Designing a small binder for a Grimontia putative acyltransferase

This site on a putative acyltransferase from Grimontia mixes exposed aromatic side chains with acidic ones. A binder must cover the greasy surfaces without leaving buried polar groups short of partners.

The target sequence is MNTLGKHIEYRWLNTDSEQYQQALSLRYRLFFEPAALPWEVLFDADEDNSLHLAAICGGELLAYGRLTKRDDSTMQISQMVVSPDQQRKGLGEAMLSRLVANAKKHLTKSIILSARLHAMPLYEKLGFNKMGYVYTSPKTGIKHIKMKLVL

The starting 76-residue minibinder is MKVEVHDISDLTEKFLRHFFRMFIERVRKLKREGAPPVRFIFRATPAQRRVFERLARKYRDLFDRKYSYEFELVKR

Predicted complex (target, then binder):
Amino acid sequence: MNTLGKHIEYRWLNTDSEQYQQALSLRYRLFFEPAALPWEVLFDADEDNSLHLAAICGGELLAYGRLTKRDDSTMQISQMVVSPDQQRKGLGEAMLSRLVANAKKHLTKSIILSARLHAMPLYEKLGFNKMGYVYTSPKTGIKHIKMKLVL
Amino acid sequence: MKVEVHDISDLTEKFLRHFFRMFIERVRKLKREGAPPVRFIFRATPAQRRVFERLARKYRDLFDRKYSYEFELVKR
């Protein structure tokens, strides 16, 4: 779908919403289904205590990101996905900017994340720096690197 | 015959409802594609089984000899 001339709404999701269900489906398809992991892996220890951001057009979820408090000074971004047909249209950057802005409102000193390697340029553009070494997810086999933004 | 096992014993009722929708969508896709038979086994508490079966009442026509489910009850 071409999003030019269409309104994209950025919304913090209630977990009762249809768009939250769409987010679960998108996350499963892109993160866990390729490794044949079961659906229940979506509901990790952070899921119930996180903020859920979505980009929505016409009721359809285009992108999702999750923001979780780690401690008094640190938040974590996780589960960042953009619908395959909406990639490379700036949605990832728009989502990330909004997650960072929300963390700033909570007087957070830093934001951390584990980036898939192909996504590093997006995070670097927003000021995130690499931490440590590339590692392989034991569940999915996908290579990651931890990254941090000091606010 | 394929057997697909899911451990739902740690899910809250809220997340069980979301899991259930994913399950229904999986079965709909299997039927649409004419896939080989699949039997789902859910490892669940008795309370989760009751919730699951209540939700499933609206979808009884979806299940048949090709696509079915059952429970492996866990103690809590």

All structures and effects here come from computer prediction, not measurement. Each step makes three substitutions in the baseline, the best binder so far, so no outcome can be pinned on one alone.

Q: Binder H6 lies against target P38, W39 and E40, F15 against target F43, E47 and D48, and M22 against target Y28, W39 and L42. What do H6R, F15Q and M22P do?

A: Predicted binding is much weaker, with no reliable placement. Proline probably disrupts the binder's helix.

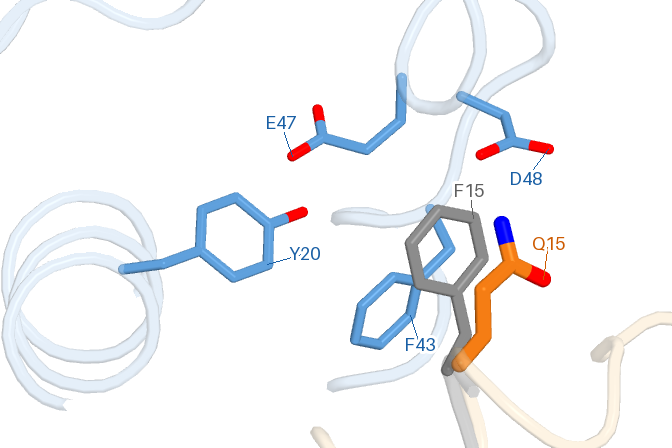
F15Q, overlaid on the baseline pose near target F43, E47 and D48, has its old side chain gray, its new one orange and target residues blue. In every panel, a dashed line is a polar contact in that particular model; the text goes by what most predictions agree on, which may be fewer bonds.

Q: What about D7A, R21I and F23Y? D7's backbone hydrogen-bonds to target E40, R21 pairs with target E18, and F23 touches target W39.

A: The step is predicted to be harmless and is not adopted. The backbone bond and W39 contact persist, while the lost salt bridge appears dispensable.

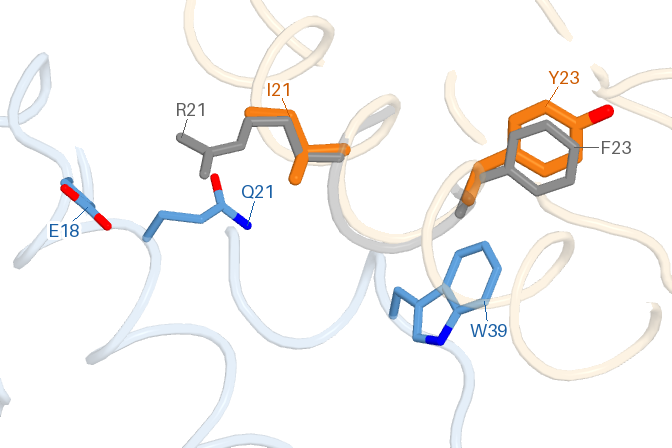
R21I and F23Y appear with target E18, Q21 and W39.

Q: Binder K14 forms a salt bridge with target D48, and F19 rests on target W39. How do K14W and F19S fare alongside D7E, beside target E40?

A: They score far below the baseline, leaving the pose uncertain. Serine may be too small to cover the tryptophan.

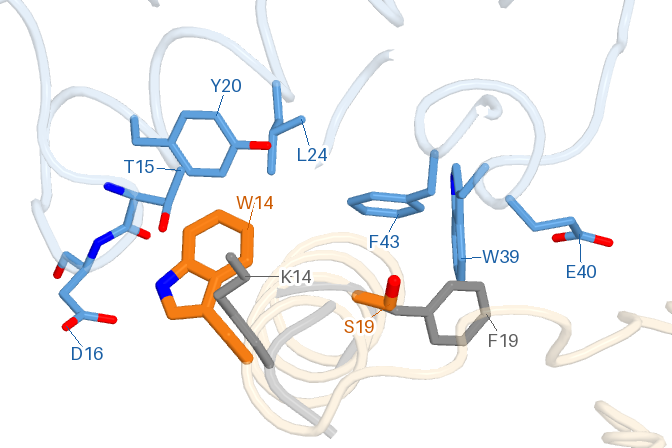
K14W and F19S are overlaid on the baseline pose near target D16, W39 and F43.

Q: Binder H18 hydrogen-bonds to target T15 and Q21 amid Y20, L24 and F43. What follows from H18D, with H6K and R21F replacing the partners of target E40 and E18?

A: This is computed to be very unfavorable, and no dependable pose emerges. Burying aspartate's charge could be costly.

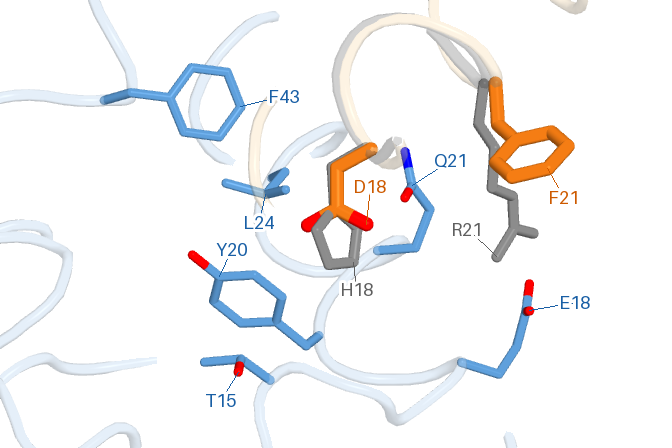
H18D and R21F are overlaid on the baseline pose near target E18, Y20 and Q21.

Q: Suppose H18F fills that same pocket, K14R changes the partner of target D48, and R26Q changes a contact with target W39?

A: Predicted binding is far weaker, without a settled pose. Phenylalanine cannot make histidine's side-chain hydrogen bonds, which may contribute.

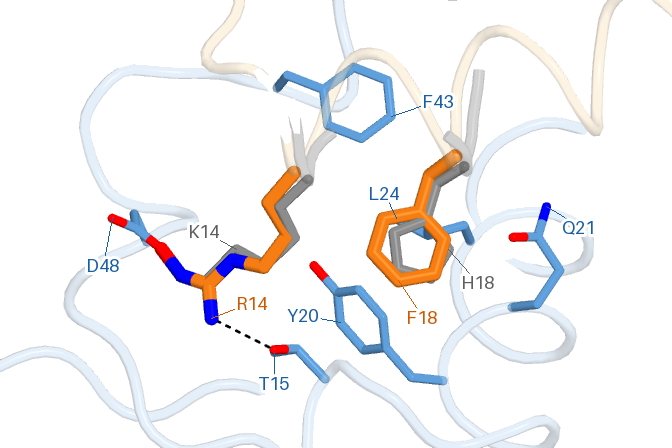
H18F and K14R are shown with target T15, Q21 and D48.

Q: How do H6R, F15Q and R26Q combine, where the old residues touch target W39 and F43?

A: The combination is predicted to be very harmful. Binder Q15 gains a hydrogen bond to target D48, but R6 loses the bond to target E40 and the contact with W39, and K14 swaps target D48 for D16. The losses seem to outweigh the gains.

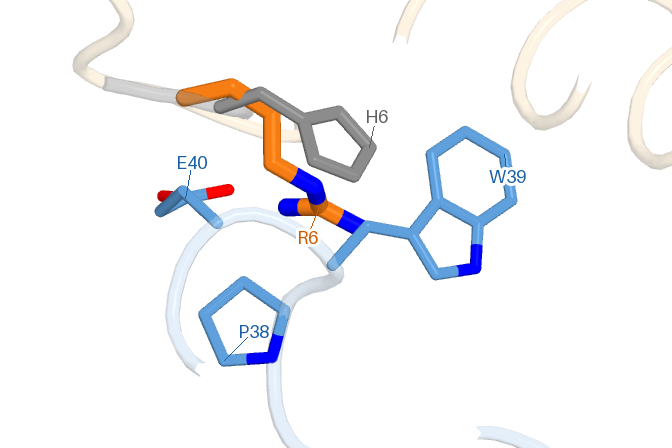
H6R is shown with target P38, W39 and E40.

Q: Binder D7 bonds to target E40, L11 touches target F43, and M22 reaches target Y28, W39 and L42. What happens with D7N, L11M and M22L?

A: The variant scores below the baseline. M11 adds a contact with target E40, but L22 touches target S25 and W39 while losing Y28 and L42, perhaps for lack of reach.

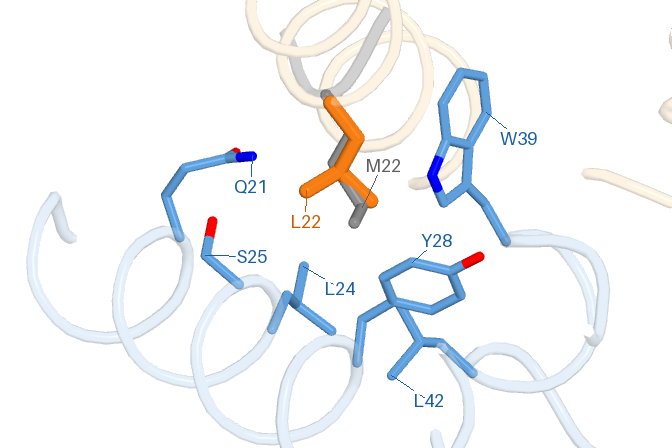
M22L appears with target S25, Y28, W39 and L42.

Q: Binder E4 only grazes target W39, while H18 and R21 both contact target Q21. What comes of E4M, H18R and R21Y?

A: The step is computed to be strongly unfavorable, and the binder finds no clear position. Arginine may be too long for the pocket around position 18.

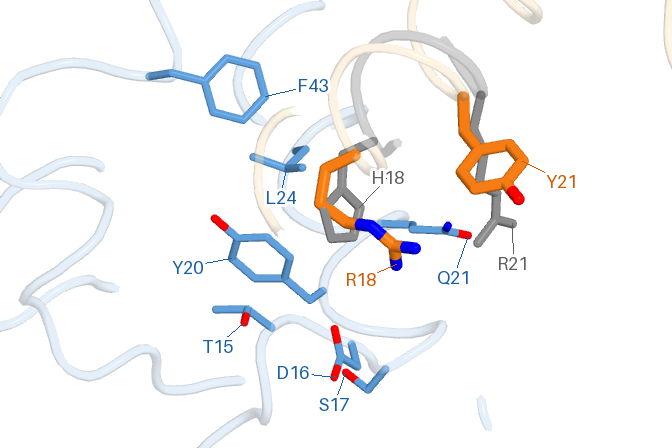
H18R and R21Y are shown with target T15, Y20 and Q21.

Q: Binder F15 and F19 lie on target F43 and W39, respectively. What do F15V and F19L do, with E4D at the rim?

A: Predicted binding is much weaker, and the pose is unresolved. Both replacements stay greasy, so shape may matter too.

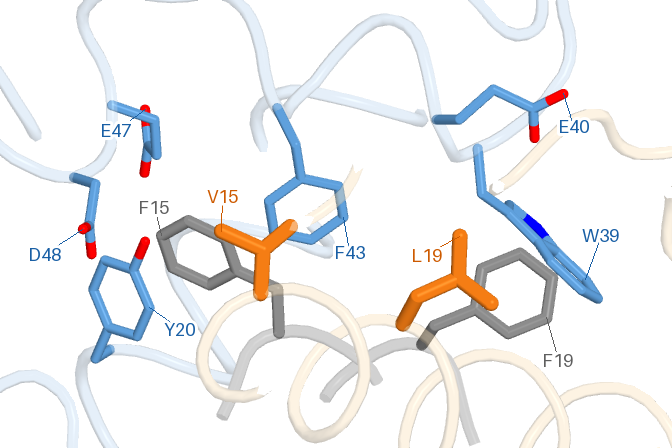
F15V and F19L appear with target W39, F43 and D48.

Q: What about D7N, F15S and H18N, whose old residues meet target E40, F43 and Q21, respectively?

A: This scores far above the baseline and replaces it. N7 keeps the backbone bond, and N18 keeps the hydrogen bonds to target T15 and Q21. S15 still touches target F43 and now hydrogen-bonds to D48, as does binder T12, although K14 loses its salt bridge. Smaller polar side chains may let the helix settle against that aspartate.

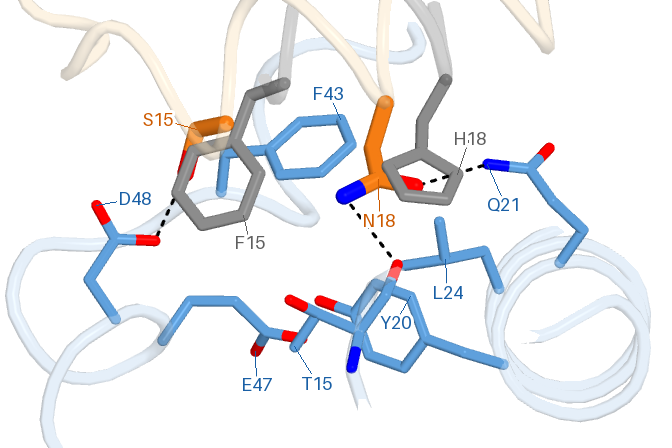
H18N and F15S are shown with target T15, Q21, F43 and D48.

Q: Binder V5 skims target E40, N18 bonds to target T15 and Q21, and F23 touches target W39. How do V5M, N18D and F23L fare?

A: They are predicted to be harmful. L23 still meets W39 and M5 makes no lasting contact, while D18 retains only its backbone bond to target Q21. Aspartate lacks asparagine's hydrogen-bond donor, a plausible cause.

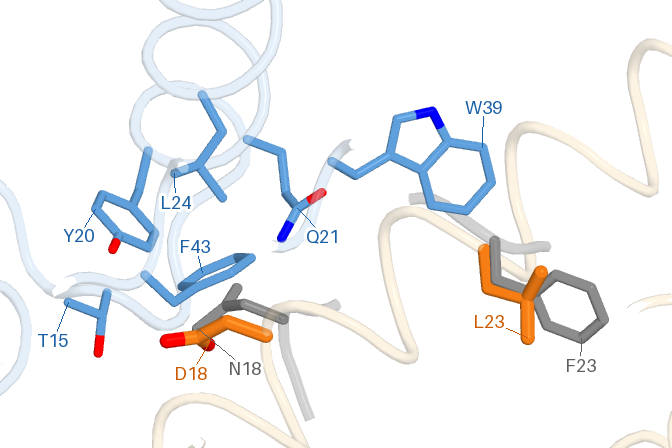
N18D and F23L appear with target T15, Q21 and W39.

Q: Binder L11 touches target F43, T12 bonds to target D48, and M22 now lies among target L24, W39, L42 and F43. What follows from L11H, T12V and M22R?

A: The variant scores far below the baseline and cannot be placed reliably. Valine lacks threonine's hydroxyl, and arginine likely brings charge into a greasy pocket.

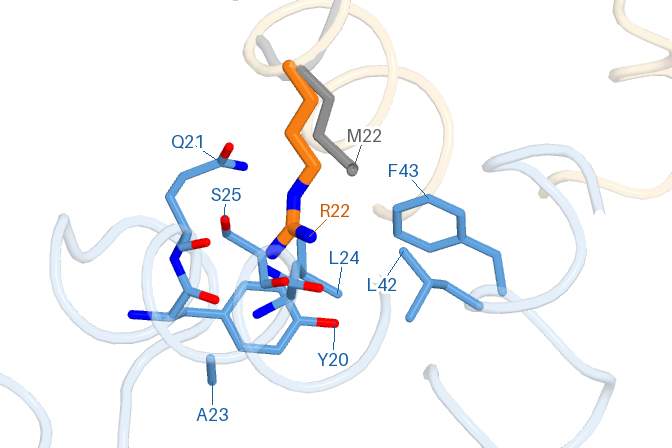
M22R is overlaid on the baseline pose near target L24, L42 and F43.

Q: Suppose H6N, S15W and M22H replace the partners of target E40, D48 and L42?

A: Predicted binding is far weaker, with no trustworthy pose. Tryptophan may crowd the space that serine occupies.

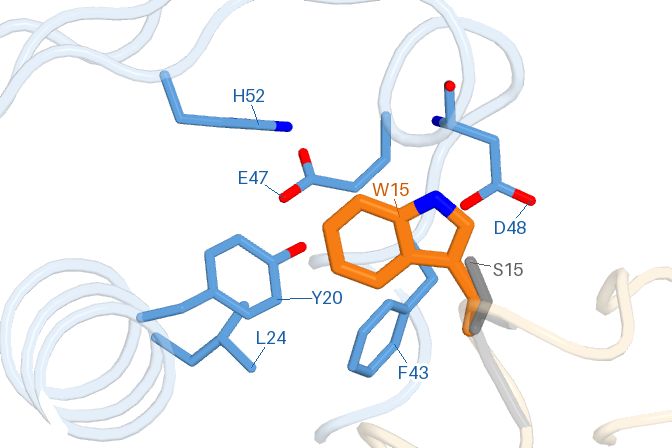
S15W is overlaid on the baseline pose near target F43, E47 and D48.

Q: Binder S15 hydrogen-bonds to target D48, N18 to target T15 and Q21, and R21 to target D16's backbone. What do S15K, N18M and R21H do?

A: They are computed to be very unfavorable. K15 bonds to target D44's backbone instead, M18 keeps only its backbone bond, and H21 loses D16. The polar network appears to unravel.

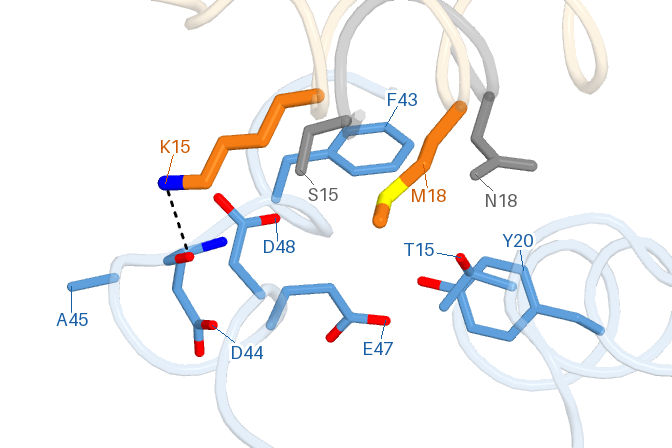
N18M and S15K are shown with target T15, D44 and D48.

Q: What about S15Q, N18H and M22P, at the contacts with target D48, Q21 and L42?

A: The step is predicted to be very harmful. H18 preserves the hydrogen bonds, but binder Q15 and T12 make none to target D48, and P22 touches only target W39. Both the polar and greasy anchors seem to suffer.

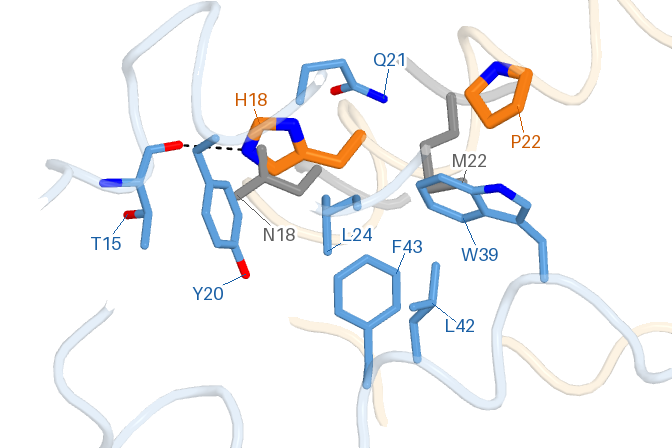
N18H and M22P appear with target Q21, W39 and L42.

Q: Binder F19 spans target W39 and F43, F23 touches W39, and E4 brushes it. How do E4A, F19T and F23I fare?

A: They score far below the baseline. I23 holds its contact and A4 has no steady one, while T19 loses W39 and scarcely reaches F43, probably leaving both rings poorly covered.

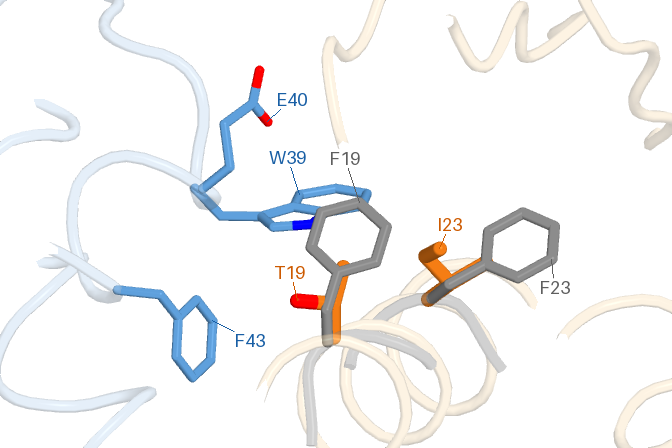
F19T and F23I are shown with target W39, E40 and F43.

Q: Binder N7, S15 and N18 hydrogen-bond to target E40, D48 and Q21, respectively. What comes of N7H, S15I and N18H?

A: Predicted binding is much weaker. H7 keeps the backbone bond, but I15, H18 and T12 make no hydrogen bonds to the target. Binder K14 regains its salt bridge, apparently too little compensation.

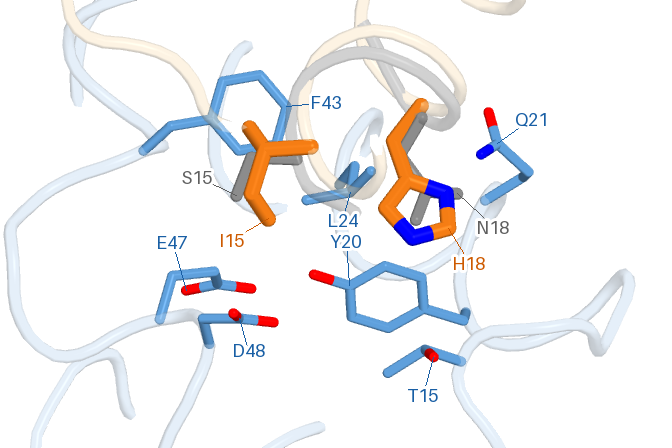
N18H and S15I appear with target T15, Q21 and D48.

Q: Binder M22 sits among target L24, W39, L42 and F43, while R26 and, faintly, E4 touch W39. What do E4Q, M22F and R26E do?

A: The step is predicted to be helpful and becomes the baseline. F22 gives up target F43 but adds S25, Y28 and a backbone bond to Q21, and binder F40 now meets target W39. Q4 and E26 keep the old contacts. The ring plausibly fills the pocket better.

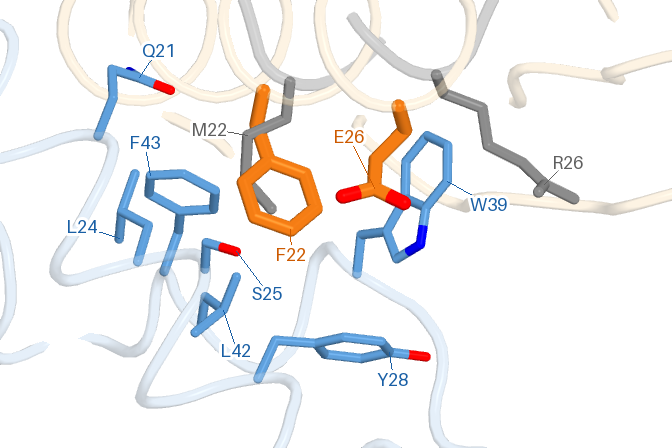
M22F and R26E are shown with target S25, Y28, W39 and L42.

Q: Binder F19, E26 and F40 all touch target W39. What happens with F19W, E26I and F40Q?

A: This is computed to be very unfavorable. W19 and I26 retain their partners, Q40 almost loses W39, and binder N18 drops a hydrogen bond to target Q21. These modest changes do not fully explain so large a fall.

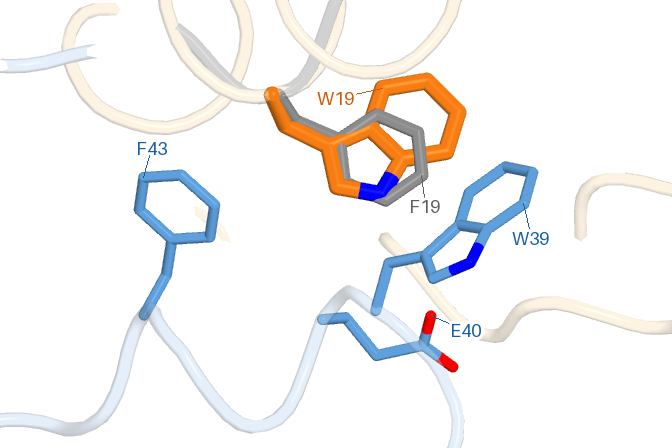
F19W appears with target W39, E40 and F43.

The best design carries E4Q, D7N, F15S, H18N, M22F and R26E, and its predicted binding is much stronger than at the start. Its sequence is MKVQVHNISDLTEKSLRNFFRFFIEEVRKLKREGAPPVRFIFRATPAQRRVFERLARKYRDLFDRKYSYEFELVKR

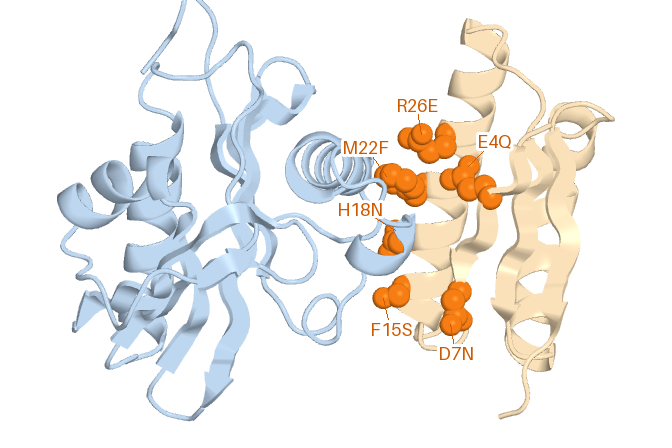
The final complex shows the target in pale blue, the binder in pale orange and the changed side chains as orange spheres.

The predictions favor a hydrophobic core with well-fitted polar edges. Binder F19 covers target W39 and F43, F22 fills the pocket lined by target L24, Y28 and L42, and F23 and F40 add cover for W39. Small hydroxyl side chains at binder positions 12 and 15 suit target D48, and a compact neutral amide at 18 suits target Q21. Binder H6 and the backbone at 7 hold target E40, while the starting salt bridges look expendable.

The predictions also argue against charge or extra bulk at binder position 18, proline or polar side chains at 22, larger replacements for S15, and replacing H6 or F19, though each lesson rests on substitutions made in combination.